Student: How does an antibody grip a surface where exposed valines, isoleucines and aromatic rings sit among charged and hydrogen-bonding groups? That is the problem at this site on the cyclic-phosphate processing Receiver domain-containing protein from a Chlamydiota bacterium.

The target is: MRVLFLDDSTERIERAYEHFDNDDLVVAVSAPSAINELSKGAFDLVMLDHDLGGETWVESDREDCGMEVVRWIVRNLPKIGRVVVHSWNTVAAPVMVEELMKAGYDARYEFFNG

The starting antibody Fv is: VH: EVQLQESGAELMKPGASVKISCKATGYTFTSDVMEWIKQRPGHSLEWIGEIIINAGYTYYNEKVKGKVTFTADASSNTAYMQLSSLTSEDSAVYYCARTTRDDEYWGQGTTLTVSS VL: DIELTQSPATLSVTPGDSVSLSCRASQSVYRDLHWYQQKSHESPRLLIKYATKLESGIPSRFSGSGSGTDFTLSINSVETEDFGVYFCQQIVNQPYTFGGGTKLDIK

Co-folded model of the target and the binder:
Amino acid sequence: MRVLFLDDSTERIERAYEHFDNDDLVVAVSAPSAINELSKGAFDLVMLDHDLGGETWVESDREDCGMEVVRWIVRNLPKIGRVVVHSWNTVAAPVMVEELMKAGYDARYEFFNG
Amino acid sequence: EVQLQESGAELMKPGASVKISCKATGYTFTSDVMEWIKQRPGHSLEWIGEIIINAGYTYYNEKVKGKVTFTADASSNTAYMQLSSLTSEDSAVYYCARTTRDDEYWGQGTTLTVSS
Amino acid sequence: DIELTQSPATLSVTPGDSVSLSCRASQSVYRDLHWYQQKSHESPRLLIKYATKLESGIPSRFSGSGSGTDFTLSINSVETEDFGVYFCQQIVNQPYTFGGGTKLDIK
């Protein structure tokens, strides 16, 4: 399974490497890097955080947040099997899921525990 | 079969502008990332930026903000990089590189010489 | 910007020797690191992607290891066509910086 994991927490990223050790895991820690990877090819699973750049509770209109990746996905419609929003930002995460579902993606909100 | 062909060497005067082209052959120029890389003589590689083709997104190294502009023409399978207000520090070889999920291809490089 | 420090700057070897080239990042790049080879008057050639994944068409004597801040490119039994300059590149955050390179010379 080819997986894109967007997060800037070293702890969660290390758990993602362990969880997906039998998969083709690609890690991105910024919105531009995630968009770069999505532009290079299809993913079976895309896992999105919202708050990036080492900050907590980032405004959704910022260029370096998970919501920026969602805006890009909705505009460009890359090939994605399933999207999981795993952000602890309980305000932004439901909005991200709603926008993805409106664009036709299989999207859900789910905490990542490793 | 996939090839990136860059435009030929350029000799320019300070203050001028130049447009370097990168033509892709052997595949359909679609949703791709085209990267641009600078290499001064005896120096390492320097990432200039990228264009996400079809989406129209451009990302620039902050060090070249205002000097470099990326464009692309999907109908001719050609990407472009324009450099403005040339100085001797712009003298370098400039590479384009196409990145996909499984492959990476490089142009042959365009040598730019800026001299007074 | 994430700084990549490569060592040694130059490495002189006899064909048949095995070598390791180091790349150290100023902050964690996780496994988002590529290795390139550049021969004289040629474009760079991708060898290893994502720290450990050998690019198609690259000889199996090349391998990559590491995660976080410390990475190694290993060449098992160097051949004469292997001399040139080797660069690491991080792809975790823009700008996607390169290391200063390690020149592999034939002794």
């Amino acid at each position: 399974m080819r997986v894109l994991f967007l997060d800037d927490s070293t702890e969660r990223i290390e758990r993602a490497y362990e969880h997906f050790d039998n998969d083709d895991l690609v890690v991105a820690v910024s919105a531009p890097s995630a968009i770069n990877e999505l532009s290079k090819g299809a993913f079976d699973l895309v896992m999105l955080d919202h708050d990036l750049g080492g900050e907590t509770w980032v405004e959704s209109d910022r260029e370096d947040c998970g919501m920026e990746v969602v805006r890009w996905i909705v505009r460009n419609l890359p090939k994605i099997g399933r999207v999981v929003v795993h952000s602890w930002n309980t305000v932004a995460a439901p909005v991200m899921v709603e926008e993805l579902m409106k664009a036709g993606y299989d999207a859900r909100y789910e905490f990542f525990n490793g | 079969e996939v090839q990136l062909q860059e435009s030929g060497a350029e000799l320019m005067k300070p203050g001028a502008s130049v447009k370097i082209s990168c033509k892709a052959t052997g595949y359909t120029f679609t949703s791709d990332v085209m990267e641009w890389i600078k290499q001064r003589p005896g120096h390492s590689l320097e990432w200039i930026g990228e264009i996400i083709i079809n989406a129209g997104y451009t990302y620039y190294n902050e060090k070249v903000k205002g000097k470099v502009t990326f464009t692309a023409d999907a109908s001719s399978n050609t990407a472009y990089m324009q450099l403005s207000s040339l100085t001797s520090e712009d003298s370098a070889v400039y590479y384009c590189a196409r990145t996909t999920r499984d492959d990476e291809y490089w142009g042959q490089g365009t040598t730019l010489t800026v001299s007074s | 910007d994430i700084e990549l420090t490569q060592s040694p700057a130059t490495l002189s070897v006899t064909p048949g020797d095995s070598v390791s080239l180091s790349c150290r990042a100023s902050q964690s790049v996780y496994r988002d690191l590529h290795w390139y080879q550049q021969k004289s008057h040629e474009s760079p050639r991708l060898l290893i992607k994502y720290a450990t994944k050998l690019e198609s068409g690259i000889p199996s004597r090349f391998s990559g290891s590491g995660s976080g801040t410390d990475f190694t490119l290993s060449i098992n039994s160097v051949e004469t066509e292997d001399f040139g300059v080797y660069f690491c590149q991080q792809i975790v955050n823009q700008p996607y910086t390169f290391g200063g390179g390690t020149k592999l010379d034939i002794k």

Tutor: It has to cover the greasy patches without stranding polar groups away from water. Structures and outcomes here all come from computer prediction, with nothing measured in an assay. Numbering runs sequentially along each chain, not by an antibody scheme.

Student: What does heavy-chain Asp32→Ser do in CDR-H1?

Tutor: The predicted effect is neutral, so the starting design remains the current lead. Both side chains only graze target Ser39, suggesting that the charge matters little. Elsewhere, heavy-chain Tyr57 slips off target Ile35.

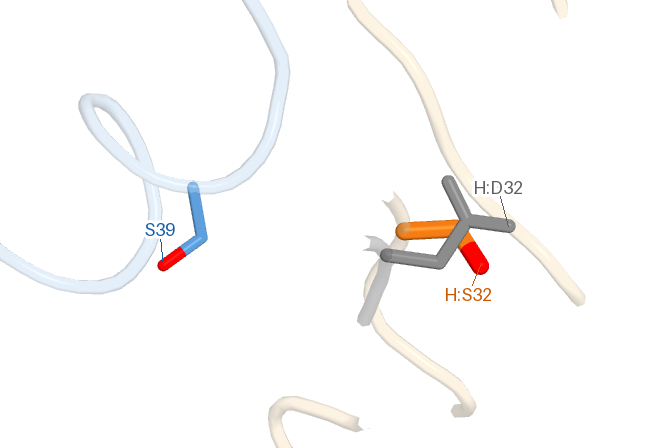
Heavy-chain Asp32→Ser beside target Ser39, with the old side chain gray, the new one orange and the target blue. These views use one predicted model apiece and draw its polar contacts as dashes; a bond that most other predictions lack is treated as absent in the text.

Student: What about heavy-chain Tyr57→Arg with light-chain Asp32→Leu, Asn93→Phe and Tyr96→Ile?

Tutor: The calculation strongly disfavors this variant and cannot place it reliably. In the current lead, heavy-chain Tyr57 rests on target Ile35 and Trp72, while light-chain Asn93 and Tyr96 hydrogen-bond to target Ser30 and Ser33. Phenylalanine and isoleucine side chains cannot make those bonds, which may contribute.

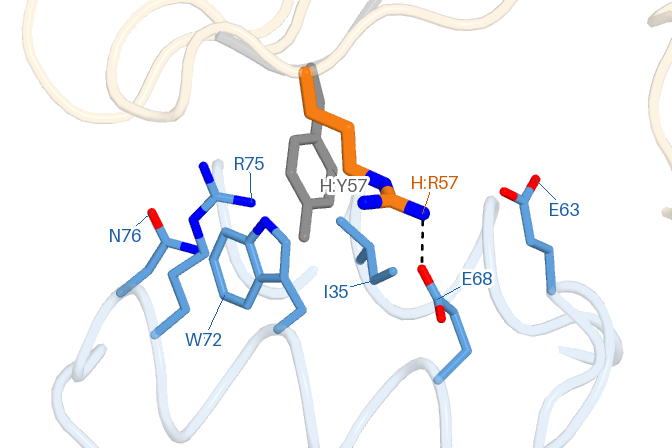
Heavy-chain Tyr57→Arg with target Ile35, Trp72 and Arg75.

Student: And light-chain Asp32→Gly alone, in CDR-L1?

Tutor: The predicted effect is negative. Aspartate brushes target Tyr17 and Val27, whereas glycine makes no lasting contact. Removing the side chain may leave a gap or loosen the loop.

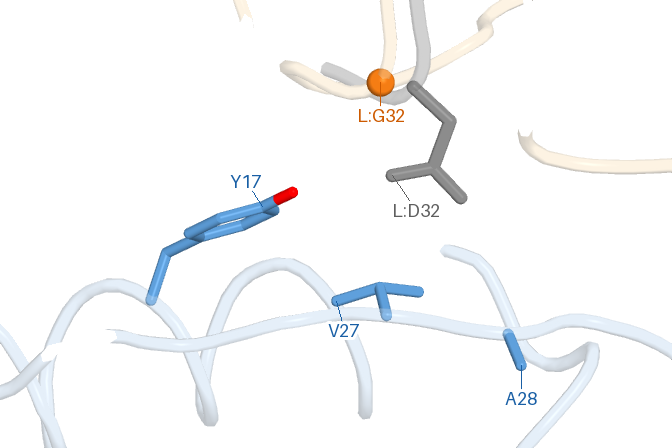
Light-chain Asp32→Gly near target Tyr17, Val27 and Ala28.

Student: How does heavy-chain Thr100→Asn fare in CDR-H3?

Tutor: The calculation is indifferent, and the mutation is dropped. Either residue just reaches target Lys40. Heavy-chain Val33 gains contact with target Asn36, while light-chain Asn93 loses its bond to target Ser30.

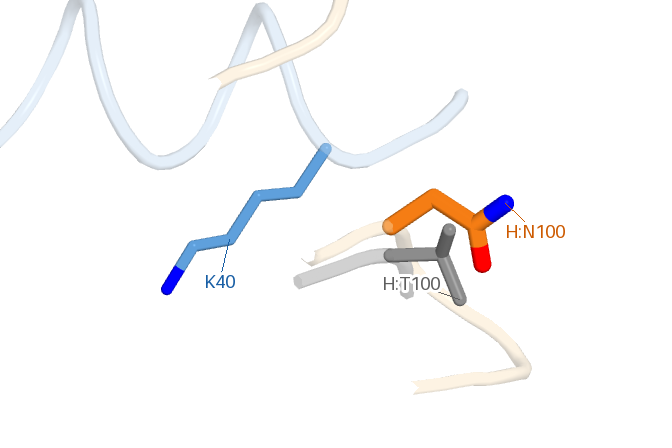
Heavy-chain Thr100→Asn beside target Lys40.

Student: Suppose heavy-chain Glu35→Asp and Ile52→Leu come with light-chain Tyr30→Arg and Arg31→Lys.

Tutor: The predicted effect is strongly negative, with no trustworthy structure. In the current lead, light-chain Tyr30 covers target Thr10, Ile13, Tyr17 and Val29, and heavy-chain Ile52 meets target Ile35 and Ser39. A charged arginine plausibly suits the tyrosine's largely nonpolar patch poorly, but any of the four mutations could be responsible.

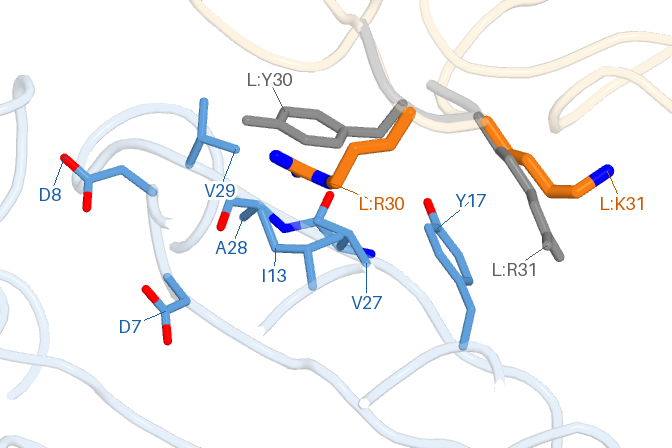
Light-chain Tyr30→Arg and Arg31→Lys, overlaid on the earlier pose, near target Ile13, Tyr17 and Val29.

Student: What of heavy-chain Ala55→Ser with light-chain Tyr30→Phe, Asn93→Asp and Gln94→Pro?

Tutor: This variant is favored by the calculation and becomes the current lead. Light-chain Phe30 gives up the hydrogen bond to target Thr10 but covers the same patch. In CDR-L3, Asp93 keeps the bond to target Ser30 and adds contact with target Val29, while Pro94 settles against target Pro32, which glutamine only skims. Heavy-chain Ser55 stays peripheral.

Closer packing and a stiffer loop may explain the gain, though no mutation is isolated. Meanwhile, light-chain Tyr96 trades its bond to target Ser33 for contact with target Asn36, and heavy-chain Tyr57 leaves target Trp72.

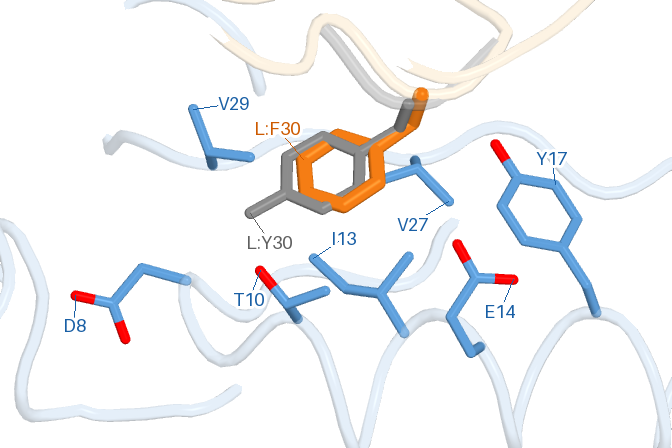
Light-chain Tyr30→Phe among target Thr10, Ile13, Tyr17 and Val29.

Student: What happens with heavy-chain Ser31→Asp?

Tutor: The prediction is essentially unchanged, so serine stays. It has no stable contact, and aspartate merely grazes target Ser39, as fits a position on the rim.

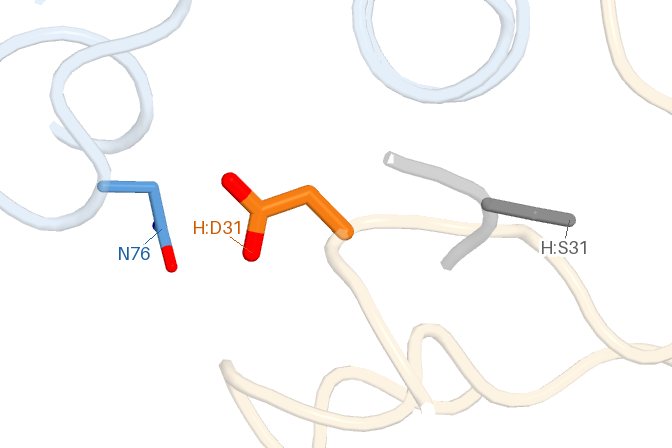
Heavy-chain Ser31→Asp near target Asn76, with the old binder overlaid on the new pose.

Student: And light-chain Asp32→Gln?

Tutor: The predicted effect is positive, and this becomes the current lead. Where aspartate hardly reaches target Val27, glutamine lies against it and hydrogen-bonds to its backbone. Glutamine is one carbon longer, and its amide can donate a hydrogen bond. Since glycine is disfavored here, reach and bonding probably matter more than simply removing the charge.

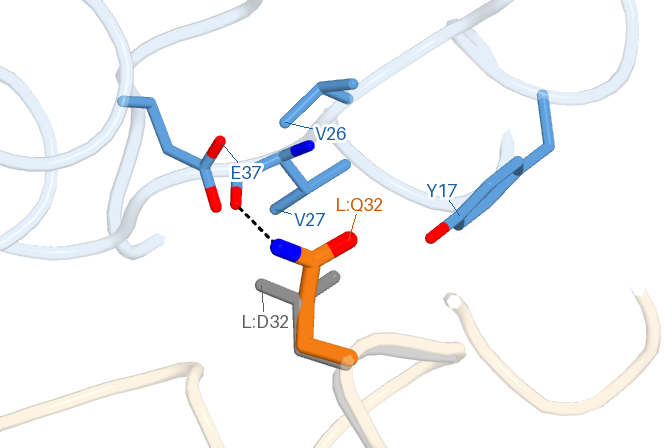
Light-chain Asp32→Gln with target Tyr17, Val26, Val27 and Glu37.

Student: How about heavy-chain Ser31→Asp and Tyr57→Asn with light-chain Tyr50→Arg and Asp93→Thr?

Tutor: They come out level with the current lead and are not kept. In CDR-L2, Arg50 swaps tyrosine's hydrogen bond to target Glu37 for a salt bridge to target Asp24, still touching target Val26. Light-chain Thr93 preserves aspartate's contacts, while heavy-chain Asn57 loses target Ile35. Gains and losses may cancel.

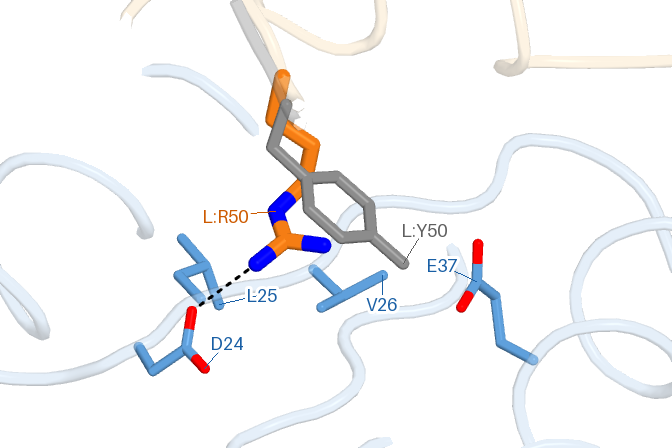
Light-chain Tyr50→Arg with target Asp24, Val26 and Glu37.

Student: What comes of heavy-chain Ser31→Thr, Glu50→Asp, Tyr57→Leu and Arg101→Leu?

Tutor: The net predicted effect is neutral, and the current lead stands. The shorter heavy-chain Asp50 loses the hydrogen bond to target Asn36, and Leu57 scarcely reaches target Ile35. Perhaps in compensation, heavy-chain Leu101 removes a positive charge beside target Arg2 and nestles against target Lys40 and Phe43.

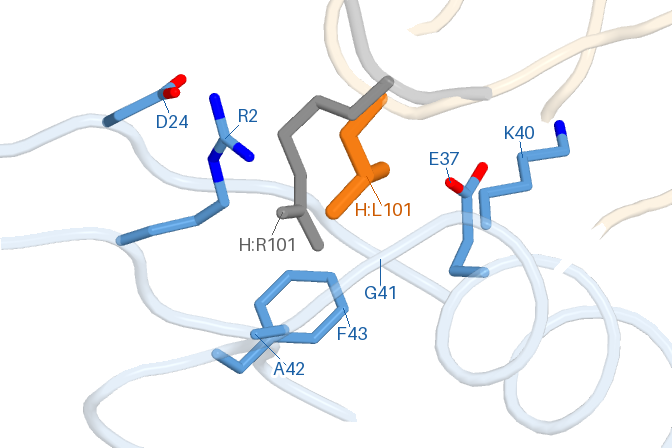
Heavy-chain Arg101→Leu among target Arg2, Lys40, Gly41 and Phe43.

Student: Take heavy-chain Ile52→Thr and Arg101→Tyr with light-chain Tyr50→His and Tyr96→Gly.

Tutor: The calculation disfavors that set. Heavy-chain Thr52 and Tyr101 gain hydrogen bonds to target Trp72 and Glu37, respectively. However, light-chain His50 lacks tyrosine's bond to target Glu37, Gly96 abandons target Asn36, and Asp93 loses its bond to target Ser30. The light-chain losses may outweigh the new bonds.

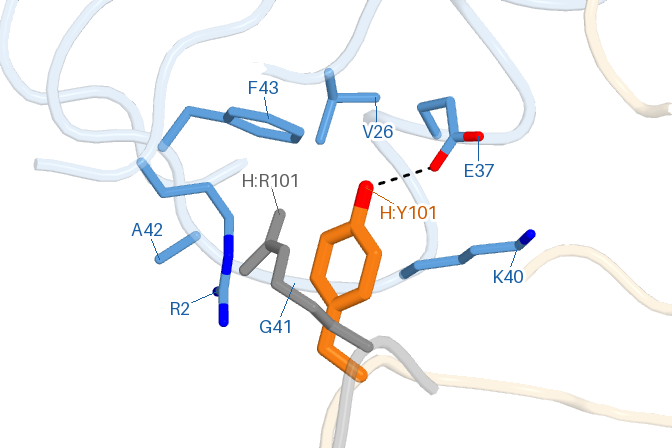
Heavy-chain Arg101→Tyr with target Arg2, Glu37, Lys40 and Phe43.

Student: And heavy-chain Ser55→Tyr, Tyr59→Trp and Asp102→Trp with light-chain Arg31→Trp?

Tutor: The predicted effect is large and negative. Heavy-chain Tyr55 reaches target Asn76 and Trp59 retains target Pro32, but Trp102 finds no steady partner. Light-chain Trp31 still touches target Tyr17 but loses the backbone hydrogen bond to it. Bonds from light-chain Tyr50 to target Glu37 and Val92 to target Ser33 also vanish, so the added bulk may shift the fit.

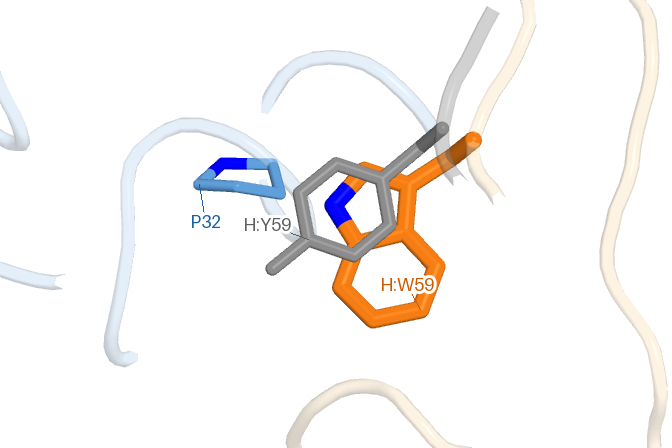
Heavy-chain Tyr59→Trp beside target Pro32.

Student: What about heavy-chain Thr30→Asp and Ser31→Asp with light-chain Tyr50→Phe and Ile91→Thr?

Tutor: The calculation favors this variant, making it the current lead. Light-chain Phe50 stays on target Val26 while releasing target Glu37. Light-chain Thr91 and heavy-chain Asp31 make only glancing contact, and heavy-chain Asp30 makes none that lasts. Elsewhere, light-chain Phe30 shifts from target Val29 to Val27, and light-chain Arg31 loses its backbone bond to target Tyr17. These contacts do not explain the gain.

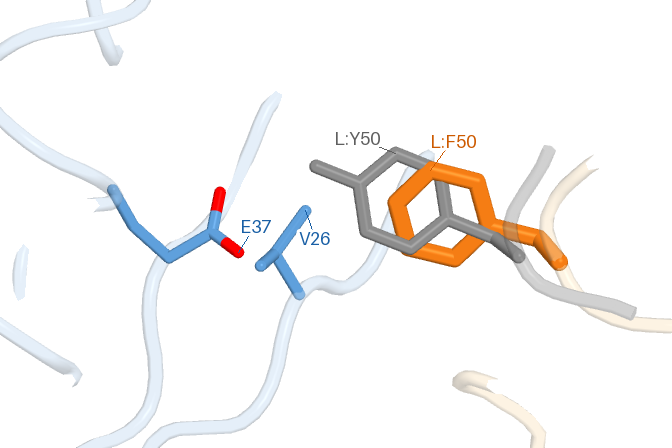
Light-chain Tyr50→Phe with target Val26 and Glu37.

Student: How do heavy-chain Asp31→Glu, Ile52→Val and Ser55→Pro fare with light-chain Asp93→Asn?

Tutor: Their predicted effect is negative. Heavy-chain Val52 still meets target Ser39, Pro55 leans on target Asn76, and light-chain Asn93 retains target Val29 and Ser30. The contacts offer no clear cause, though proline might strain CDR-H2.

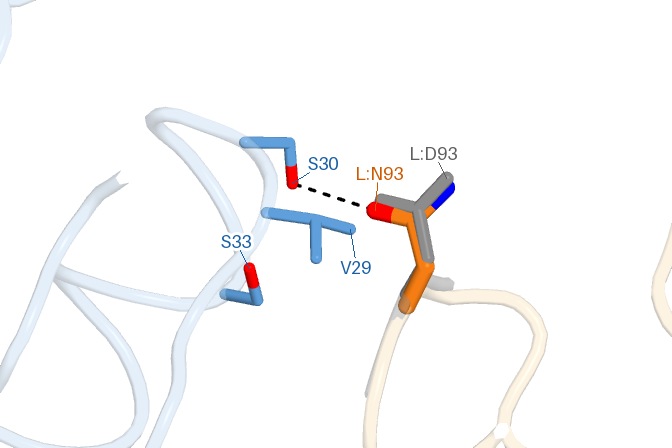
Light-chain Asp93→Asn near target Val29, Ser30 and Ser33.

Student: Consider heavy-chain Asp31→Thr, Ile52→Phe and Tyr59→Asn with light-chain Val92→Asp.

Tutor: That is heavily disfavored by the calculation, and its placement is uncertain. In the current lead, light-chain Val92 sits against target Val29, and heavy-chain Ile52 and Tyr59 against target Ser39 and Pro32. Burying a charge, crowding the serine or removing the ring from the proline could each hurt.

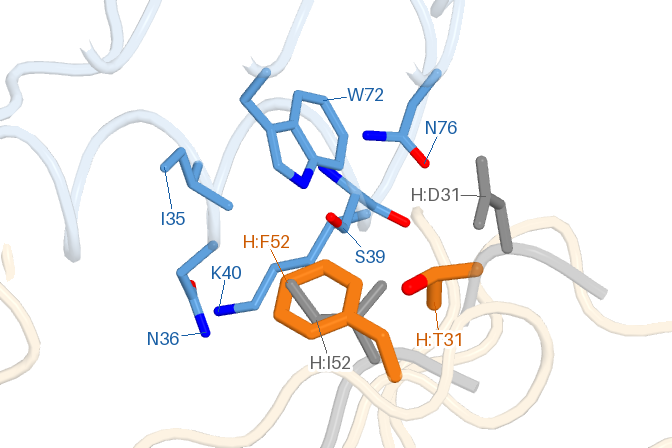
Heavy-chain Asp31→Thr and Ile52→Phe, overlaid on the earlier pose, near target Ile35, Ser39 and Trp72.

Student: What does heavy-chain Arg101→Leu do alone?

Tutor: It makes no appreciable predicted difference, so arginine stays. Leucine again removes the like charge near target Arg2 and adds packing, including on target Phe43. Both residues make the same backbone-to-backbone hydrogen bond with target Lys40, which may matter more than the side chain.

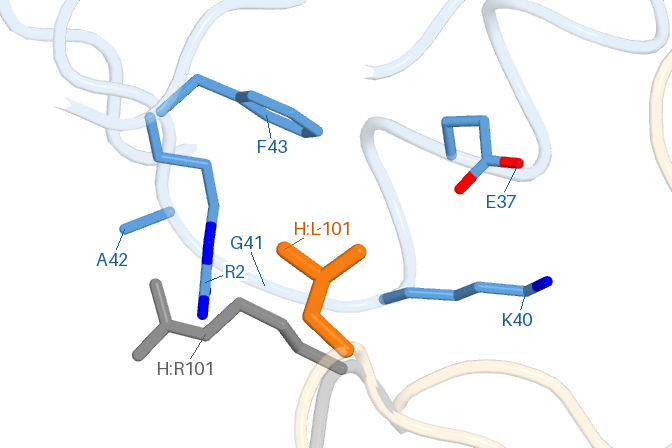
Heavy-chain Arg101→Leu with target Arg2, Lys40 and Phe43.

Student: And light-chain Arg31→Ile?

Tutor: It is disfavored by the calculation. Both residues lie against target Tyr17, but neighboring light-chain Phe30 loses target Thr10. A branched side chain may fit this loop less well than flexible arginine.

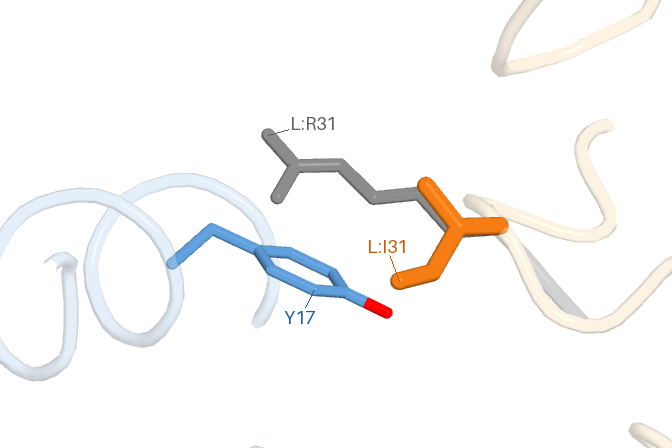
Light-chain Arg31→Ile beside target Tyr17.

Student: What of heavy-chain Ser55→Asn, Thr100→Ile and Arg101→Asn with light-chain Tyr96→Arg?

Tutor: The predicted effect is sharply negative, and no dependable complex emerges. Light-chain Tyr96 normally rests on target Asn36, and heavy-chain Arg101 on target Arg2. Every variant replacing that tyrosine fares worse, but always alongside other mutations, so its importance remains an inference.

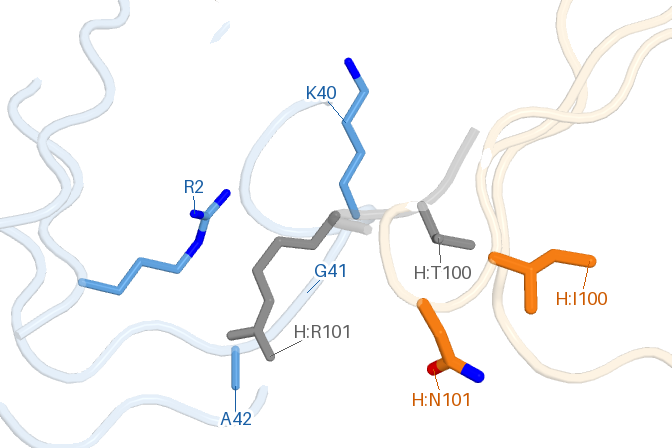
Heavy-chain Arg101→Asn and Thr100→Ile, overlaid on the earlier pose, near target Arg2, Lys40 and Gly41.

Student: Which design comes out best overall?

Tutor: The one carrying heavy-chain Thr30→Asp, Ser31→Asp and Ala55→Ser, with light-chain Tyr30→Phe, Asp32→Gln, Tyr50→Phe, Ile91→Thr, Asn93→Asp and Gln94→Pro. The calculation strongly favors it over the start and predicts its interface confidently.

Its sequence is: VH: EVQLQESGAELMKPGASVKISCKATGYTFDDDVMEWIKQRPGHSLEWIGEIIINSGYTYYNEKVKGKVTFTADASSNTAYMQLSSLTSEDSAVYYCARTTRDDEYWGQGTTLTVSS VL: DIELTQSPATLSVTPGDSVSLSCRASQSVFRQLHWYQQKSHESPRLLIKFATKLESGIPSRFSGSGSGTDFTLSINSVETEDFGVYFCQQTVDPPYTFGGGTKLDIK

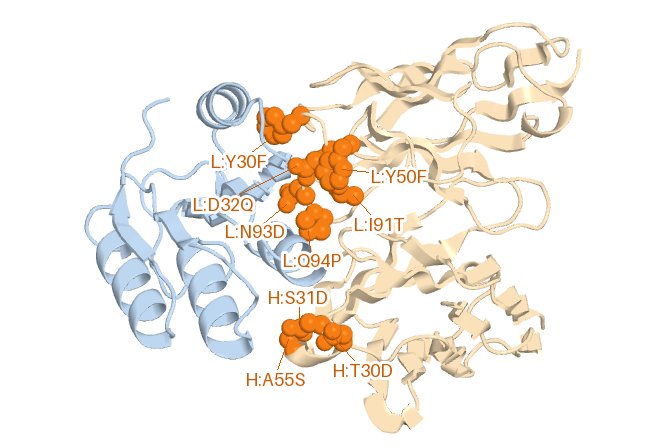
The final complex, with the target pale blue, the binder pale orange and mutated side chains as orange spheres.

Student: So what does this target want from a binder?

Tutor: On the light chain, the predictions favor aromatic rings at 30 and 50, covering the target's Ile13 and Tyr17 patch and its Val26, with no hydroxyl required. Glutamine at 32, reaching the backbone of target Val27, is the only individually isolated gain. They also favor keeping light-chain Arg31 on target Tyr17, Lys53 paired with target Asp24, and a CDR-L3 with Val92, a small hydrogen-bonding residue at 93, Pro94 and Tyr96.

On the heavy chain, the favored designs retain Glu50 bonded to target Asn36, Val33 and Ile52 on target Ser39, Tyr59 on target Pro32, and the backbone of 101 bonded to target Lys40. Heavy-chain 31 appears tolerant. The predictions argue against glycine at light-chain 32 and isoleucine at light-chain 31. Less certainly, because the mutations come in groups, they discourage charges at light-chain 30 and 92, replacing light-chain Tyr96, and adding several bulky rings at once.